Substitutions in a minibinder against a putative lactoylglutathione lyase

The target is a putative lactoylglutathione lyase protein from Nostocales.

Target sequence: MTFTINISPVLLVYDFERSLVFYDATMTALSFPRCKNFEANGMREAQYCLDEDSDSKVLSLIETRDLPGTTQLFTSLSSFPAKNQSAVDTFFAAAIANGATEIEKPGLREDNYYSTSVKDLDGNHIGAFWRNSN

Starting binder sequence: MSLTLKSPKQFMAFVYAHLYKLLYKYGVKSVKKDMDKLAEAAKKGPKAFLREAIKIIRKEKKAYGIKKEDLKTVIELMMELSDDPEEVENVLNE

Co-folded model of the target and the binder:
Amino acid sequence: MTFTINISPVLLVYDFERSLVFYDATMTALSFPRCKNFEANGMREAQYCLDEDSDSKVLSLIETRDLPGTTQLFTSLSSFPAKNQSAVDTFFAAAIANGATEIEKPGLREDNYYSTSVKDLDGNHIGAFWRNSN
Amino acid sequence: MSLTLKSPKQFMAFVYAHLYKLLYKYGVKSVKKDMDKLAEAAKKGPKAFLREAIKIIRKEKKAYGIKKEDLKTVIELMMELSDDPEEVENVLNE
């Protein structure tokens, strides 16, 4: 039996407040507003959604106390759709301005993809892409 | 939005993050110890990781009364790592 699962990325972050600043800026560039905040038993979580009133989650950030060395074992690219090339550029600029490490500057790729990727403050690989489907 | 997971490493990352979230939600006191054991198992590969995740879930589900519906996402991700998804799914019913 084979299952296909649709799930939004969940990222572990050490400095939750600083990561909120980072992801508020980068996700706003992609028009994914922060839609929910939770706290339970010393764990904080923030969620970004398709719009402010949506239950359609795009990304979750979870505060962790065990971050050093652990998330590096599992890190893989989480790439988010952008509405156009300008949004990809804005995502990258916002990321760099907020302390990201560049992996790949915005640029054209094969198959009409325009994309970028960076490491966030905790070493998570994140990116943005736009594909002209005309 | 749909995200297709592509590798055992990505599935392990999502299992780890979702289990961490779940254990904290229920106030599990041994969460750090549990997650450290899971991280060590990950270094040995996806089969060792899966066995440790199952062990943690069985223990804490019983100890803290973790509800079946709260486990669904973690279990579904774990099924993608397993050679026997039905065995993993049965953890929900224990």
């Amino acid at each position: 039996m084979t299952f296909t699962i649709n799930i939004s990325p969940v990222l572990l972050v050490y400095d939750f407040e600083r990561s909120l600043v980072f992801y508020d800026a980068t996700m706003t560039a992609l028009s994914f507003p922060r839609c929910k905040n939770f706290e339970a038993n010393g764990m904080r979580e923030a969620q970004y959604c398709l719009d402010e009133d949506s239950d359609s989650k795009v990304l979750s950030l979870i505060e962790t106390r065990d971050l050093p060395g652990t998330t590096q074992l599992f890190t893989s690219l989480s790439s988010f759709p952008a509405k156009n090339q300008s949004a990809v550029d804005t995502f990258f600029a916002a990321a760099i301005a907020n302390g990201a490490t560049e992996i790949e500057k915005p640029g054209l790729r094969e198959d009409n993809y325009y994309s970028t990727s960076v490491k966030d403050l905790d070493g998570n690989h994140i990116g943005a892409f736009w594909r002209n489907s005309n | 939005m749909s995200l297709t997971l592509k590798s055992p490493k990505q599935f392990m990352a999502f299992v780890y993050a979702h289990l961490y979230k779940l254990l904290y939600k229920y106030g599990v006191k041994s969460v750090k110890k549990d997650m450290d054991k899971l991280a060590e198992a990950a270094k040995k590969g996806p089969k060792a990781f899966l066995r440790e995740a199952i062990k943690i879930i069985r223990k804490e589900k019983k100890a803290y009364g973790i509800k079946k519906e709260d486990l669904k996402t973690v279990i579904e991700l774990m099924m993608e790592l397993s050679d026997d998804p039905e065995e993993v799914e049965n953890v929900l019913n224990e």

All structures and effects on binding here are computed predictions, not measurements.

1. The binder's Glu76, in helix 4, has no steady contact with the target. What does Glu76→Leu do to the interaction? Nothing notable, by prediction. Leucine finds no lasting partner either, which probably explains why removing the charge matters little. The starting design remains the parent sequence, the best so far and the basis of the next trial.

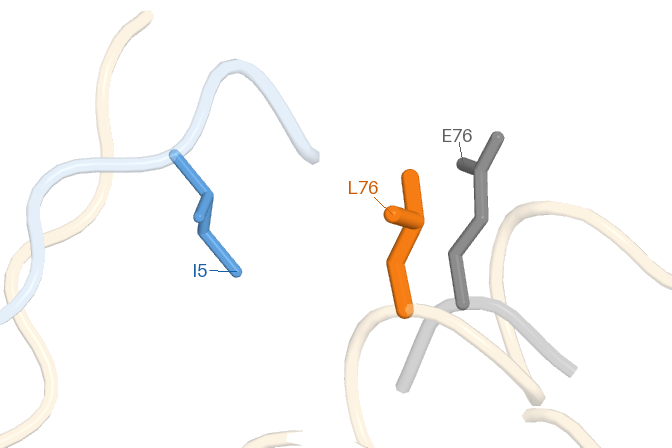
Glu76→Leu near target Ile5, with the old side chain in gray, the new one in orange and the target in blue. Each close-up shows one of several predicted models, with close polar atoms joined by dashes; a bond that most other predictions lack is treated as absent in the text.

2. Would the binder bind better or worse after Glu86→Tyr, at a helix 5 position with no regular target partner? Neither; predicted binding is similar. The aromatic ring also fails to engage the target, so it seems to have nothing to add. Glu86 stays.

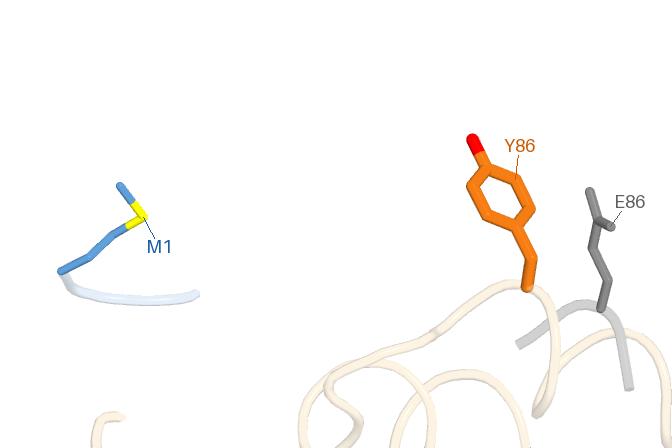
Glu86→Tyr, shown with target Met1.

3. Binder Ala17 in helix 1 rests on target Val10 and Leu12, and binder Phe49 in helix 3 on target Phe74. Are Ala17→Phe and Phe49→Leu together likely to harm binding? No, they are predicted to be neutral. Both positions keep their partners and Phe17 also reaches target Phe74, but binder Met12, Tyr16 and Tyr20 each lose some packing. Gains and losses may cancel, and neither substitution is kept.

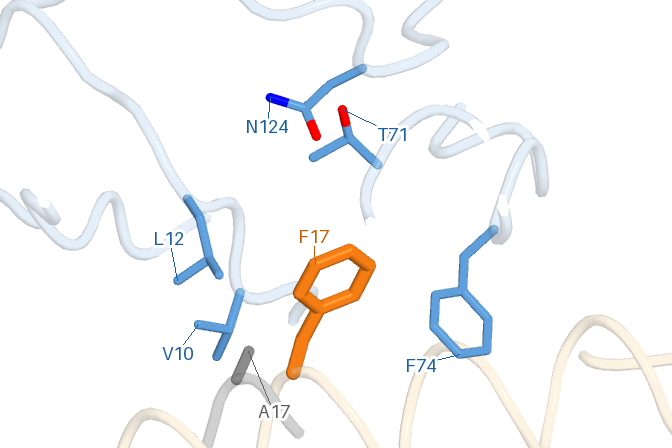
Ala17→Phe among target Val10, Leu12 and Phe74.

4. Binder Thr73, in helix 4, only grazes target Ile7. With Thr73→Asp, does the binder become less sticky toward the target? No, it is predicted to become stickier. Asp73 settles against that isoleucine, and binder Leu3 gains contact with target Ser8. A carboxylate is an unlikely partner for a hydrocarbon side chain, so the contacts do not fully explain the gain. Asp73 enters the parent sequence.

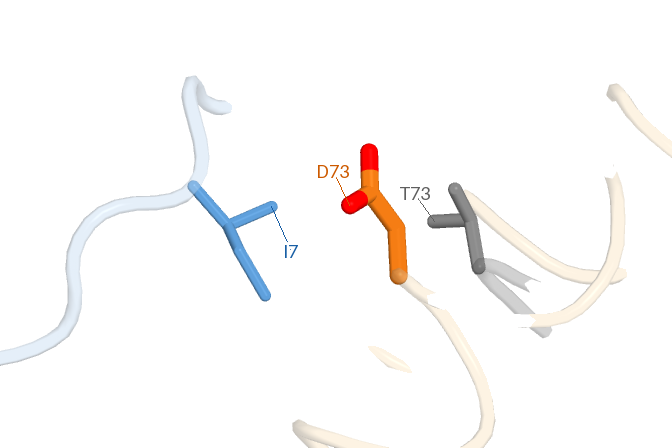
Thr73→Asp beside target Ile7.

5. Binder Ala39, in helix 2, lightly brushes target Leu73. Is the Ala39→Ile variant worse at binding than the parent sequence? No, it is computed to be equivalent. Isoleucine lies against target Thr70 and Leu73, but extra packing here apparently adds little, and Ala39 stays.

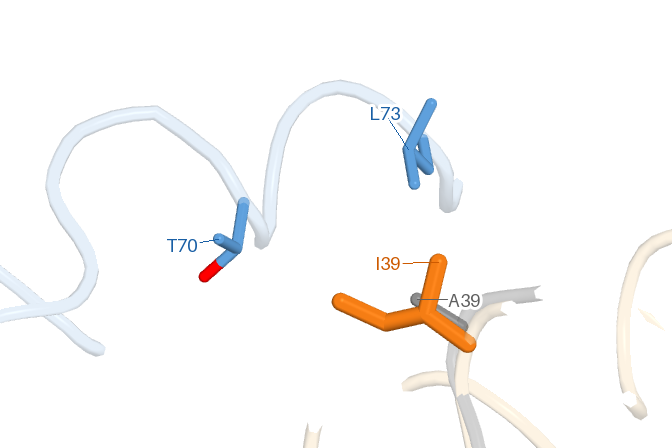
Ala39→Ile with target Thr70 and Leu73.

6. Does Ala39→Met, replacing the same alanine near target Leu73, improve binding? No, the prediction is roughly neutral. The flexible methionine reaches target Thr70, Leu73 and Phe74, while binder Tyr16 parts from target Leu67. This position seems to accept larger nonpolar side chains without rewarding them, and the parent sequence is unchanged.

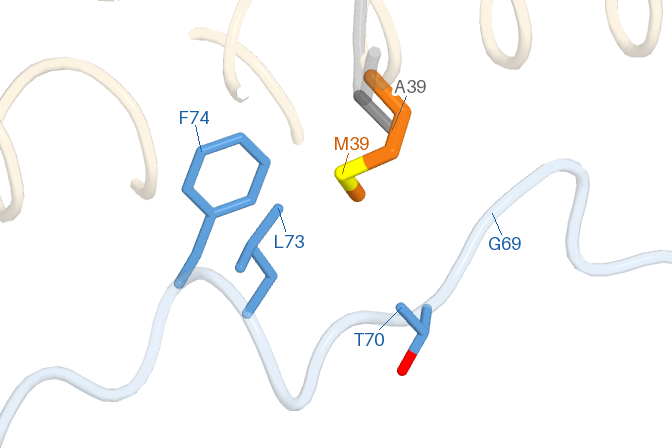
Ala39→Met with target Thr70, Leu73 and Phe74.

7. Binder Gln10, in helix 1, lies against target Ser76. What does Gln10→Tyr do to the interaction? It is predicted to hold about steady. Tyrosine shifts to target Thr75 and Leu77, and nearby binder residues gain packing, but binder Leu3 leaves target Ser8 and Pro9. This looks like an even exchange, and Gln10 is retained.

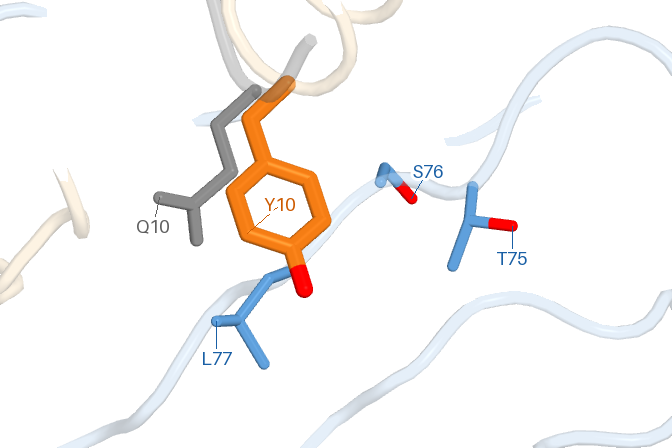
Gln10→Tyr alongside target Thr75, Ser76 and Leu77.

8. Binder Phe14, in helix 1, presses against target Ile5 and Pro9. Would binding be better or worse after Phe14→Gln? Better, according to the prediction. Glutamine keeps the proline contact and forms a hydrogen bond to the backbone of target Val10, while binder Met1 and Leu3 gain backbone hydrogen bonds with target Ile7. The amide can satisfy a backbone group as a phenyl ring cannot, and its slimmer shape may let the chains pair more closely. Gln14 is carried forward.

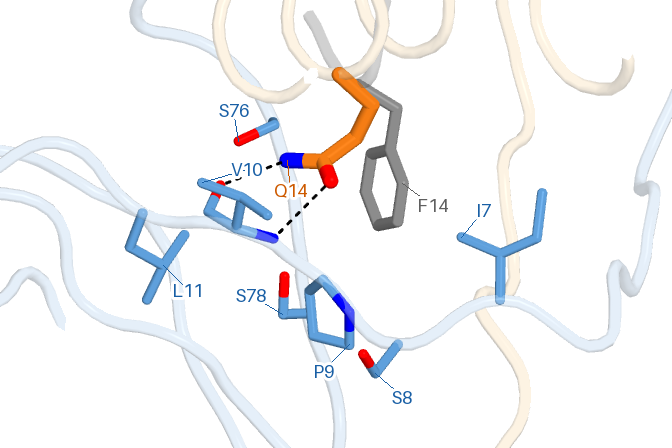
Phe14→Gln near target Ile7, Pro9, Val10 and Ser76.

9. Leu3, in the binder's strand, pairs with the backbone of target Ile5 and Ile7 and touches target Ile7, Ser8 and Pro9. Is Leu3→Val likely to be harmful? No, it is expected to be neutral. Valine retains only the proline contact, and binder Leu5 loses its backbone bond to target Phe3. The contacts do not explain why this costs so little. Leu3 stays.

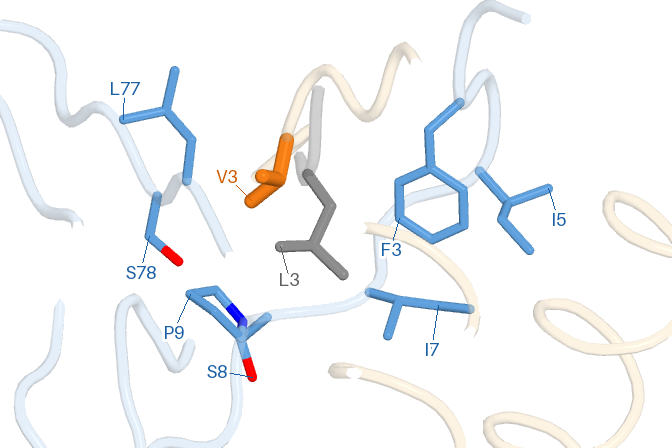
Leu3→Val with target Ile5, Ile7, Ser8 and Pro9.

10. Binder His18, in helix 1, hydrogen-bonds to the backbone of target Ser8 and leans on target Val10. Does His18→Trp make the binder less sticky? Yes, it is predicted to be less sticky. Tryptophan packs against target Ile7 and Val10, but the hydrogen bond is gone. Added nonpolar surface apparently cannot replace a well-placed polar contact, so His18 remains.

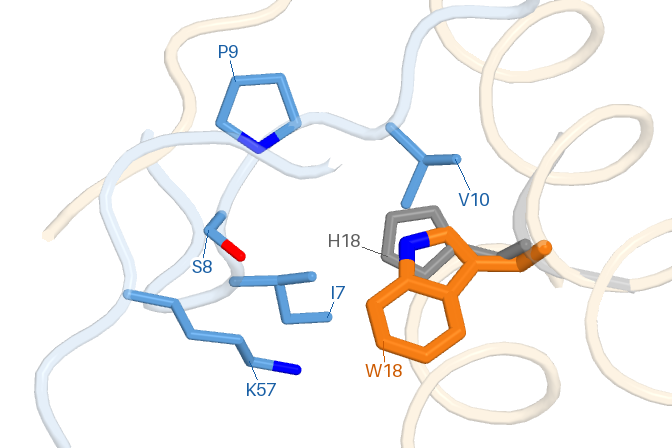
His18→Trp beside target Ile7, Ser8 and Val10.

11. Thr4 in the binder's strand skims target Thr2, Phe3, Thr4 and Leu77, while binder Gln14 touches target Pro9 and bonds to the target's Val10 backbone. Is the variant with Thr4→Leu and Gln14→Leu worse at binding than the parent sequence? Yes, it is predicted to be far worse. Neither leucine holds a steady contact, and binder Met1 and Leu3 lose their backbone pairing with the target. Loss of the glutamine amide is a plausible cause, though the substitutions are not tested separately. Both are dropped.

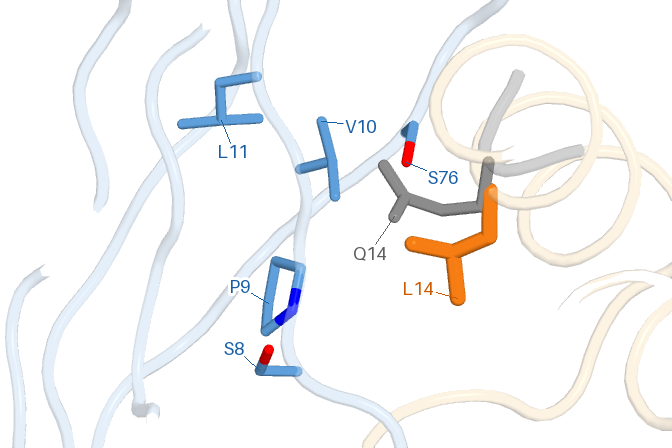
Gln14→Leu near target Pro9, Val10 and Ser76.

12. Binder Ala13, in helix 1, only just reaches target Ser76. Does Ala13→Val improve binding? No, it makes predicted binding much worse. Valine meets target Phe74 and Ser76, but binder Leu3 loses its backbone bond to target Ile7. The branched side chain may wedge the surfaces apart, and it also suits a helix less well than alanine. Ala13 is kept.

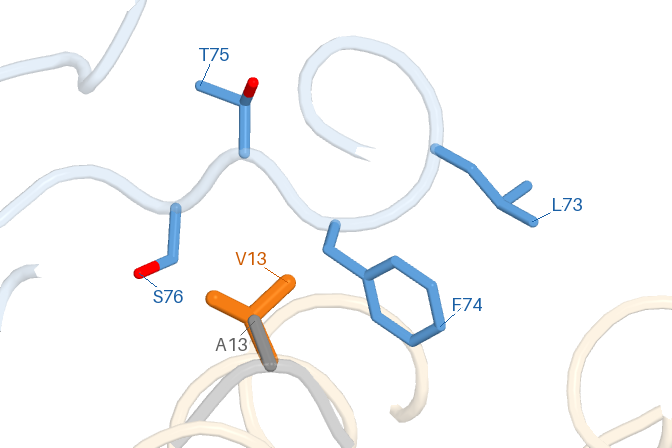
Ala13→Val facing target Phe74 and Ser76.

13. Binder Tyr20, in helix 1, rests on target Ile62 and Thr64. What does Tyr20→Met do to the interaction? It tightens the modelled interaction. Methionine touches the same residues, so the contacts alone give no reason, though a flexible side chain may fit this patch better than a rigid ring. Met20 joins the parent sequence.

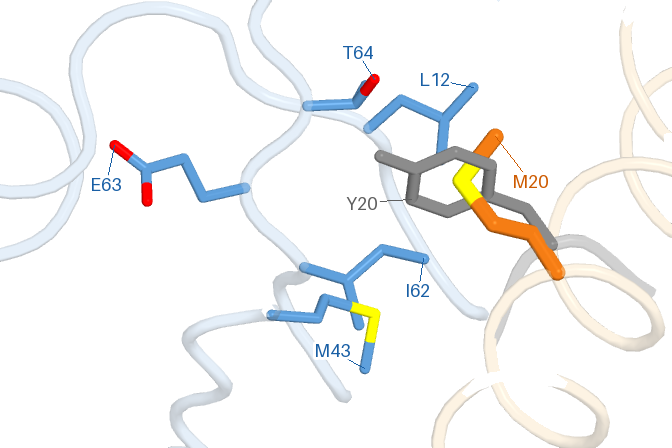
Tyr20→Met with target Leu12, Ile62 and Thr64.

14. Binder Tyr24, late in helix 1, lies on target Met43 and has a backbone hydrogen bond to target Asn41. Would the binder bind better or worse after Tyr24→Lys? Worse, by prediction. Lysine still touches the methionine, but the hydrogen bond disappears. A broad aromatic face probably covers methionine better than a thin, charged chain does. Tyr24 stays.

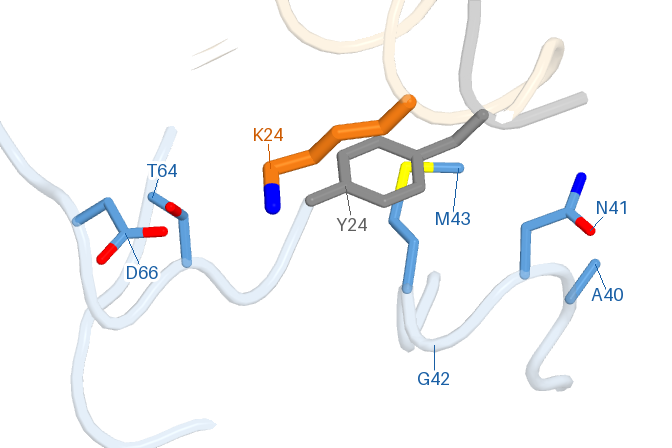
Tyr24→Lys near target Asn41 and Met43.

15. Binder Phe11 in helix 1 contacts target Phe3 and Ile5, and binder Glu80 in helix 4 meets that same isoleucine. Are Phe11→Gln and Glu80→Thr together likely to harm binding? No, they are predicted to be beneficial. Gln11 keeps target Phe3, while Thr80 touches both target Phe3 and Ile5. A small, uncharged residue may suit this nonpolar stretch better than glutamate, but neither substitution can be credited alone. Both are carried forward.

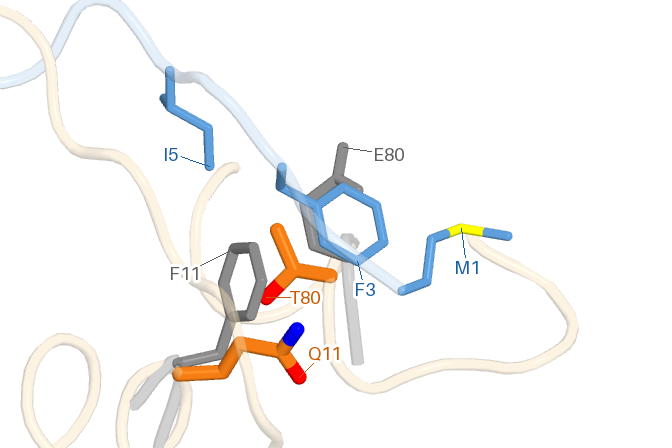
Phe11→Gln and Glu80→Thr around target Phe3 and Ile5.

16. Binder Lys21, in helix 1, forms a salt bridge with target Glu45, hydrogen-bonds to target Ser60 and touches target Met43, with the like charge of target Lys57 nearby. With Lys21→Trp, does the binder become less sticky? Yes, far less sticky in the prediction. Tryptophan spreads over target Val10, Met43, Ser60 and Ile62 and hydrogen-bonds to the glutamate, while binder Met20 loses target Ile62. The missing charge pair and added bulk probably outweigh the new packing. Lys21 is retained.

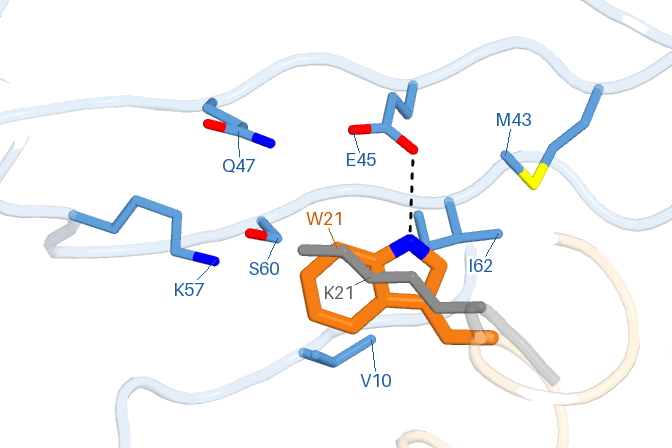
Lys21→Trp among target Met43, Glu45, Lys57, Ser60 and Ile62.

17. Binder Ala17 still sits against target Val10 and Leu12. Is the Ala17→Arg variant worse at binding than the parent sequence? Yes, its computed binding is far worse. Arginine keeps those neighbors, but binder Gln10, Met20 and Phe49 lose their respective contacts with target Leu77, Ile62 and Phe74. Since phenylalanine is tolerated here as part of trial 3, burying a charge is a likelier problem than size alone. Ala17 stays.

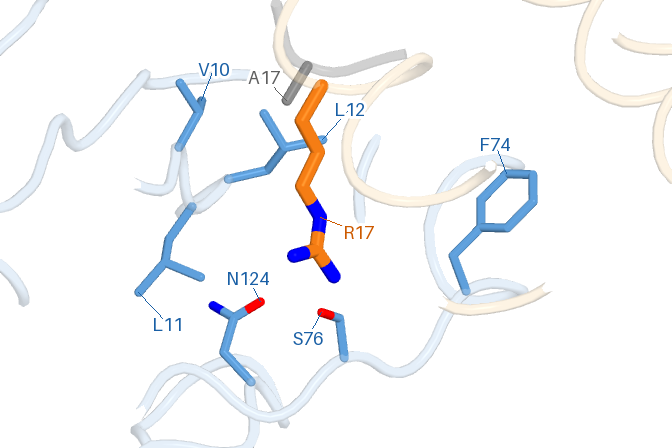
Ala17→Arg among target Val10, Leu12 and Phe74.

The best design is that of trial 15, which carries Phe11→Gln, Phe14→Gln, Tyr20→Met, Thr73→Asp and Glu80→Thr and is predicted to bind far better than the start.

Final binder sequence: MSLTLKSPKQQMAQVYAHLMKLLYKYGVKSVKKDMDKLAEAAKKGPKAFLREAIKIIRKEKKAYGIKKEDLKDVIELMMTLSDDPEEVENVLNE

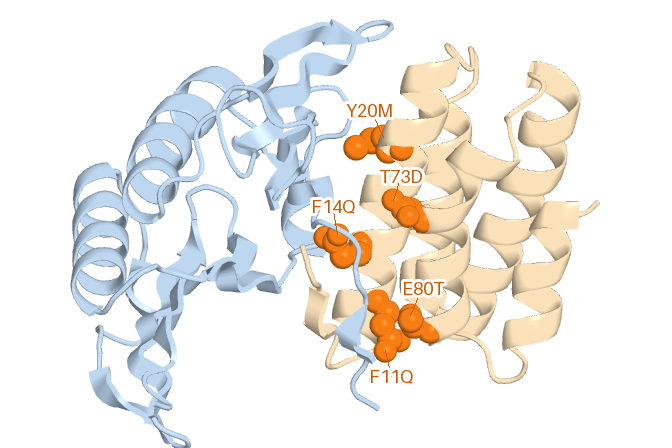
The final complex, with the target in pale blue, the binder in pale orange and side chains that differ from the start as orange spheres.

What does this target want from a binder? The predictions favor an N-terminal segment that pairs with the backbone of target Phe3, Ile5 and Ile7, and a first helix that places polar groups precisely. On that helix, Gln14 and His18 bond to the backbone of target Val10 and Ser8, and Lys21 pairs with target Glu45. Around them, the predictions favor a small residue at binder position 13, a nonpolar one at 17, methionine at 20 against target Ile62 and Thr64, and tyrosine at 24 over target Met43. Binder Asp73, along with Gln11 and Thr80 as a pair, is favored against the target's N-terminal stretch.

The changes to avoid, by prediction, are swapping the polar anchors for hydrophobic residues, putting a branched side chain at binder position 13, and placing a positive charge at 17 or 24. The substitutions tried at binder positions 3, 10, 39, 76 and 86 make little difference. Against this target, well-placed hydrogen bonds and a close fit appear to count for more than added hydrophobic bulk.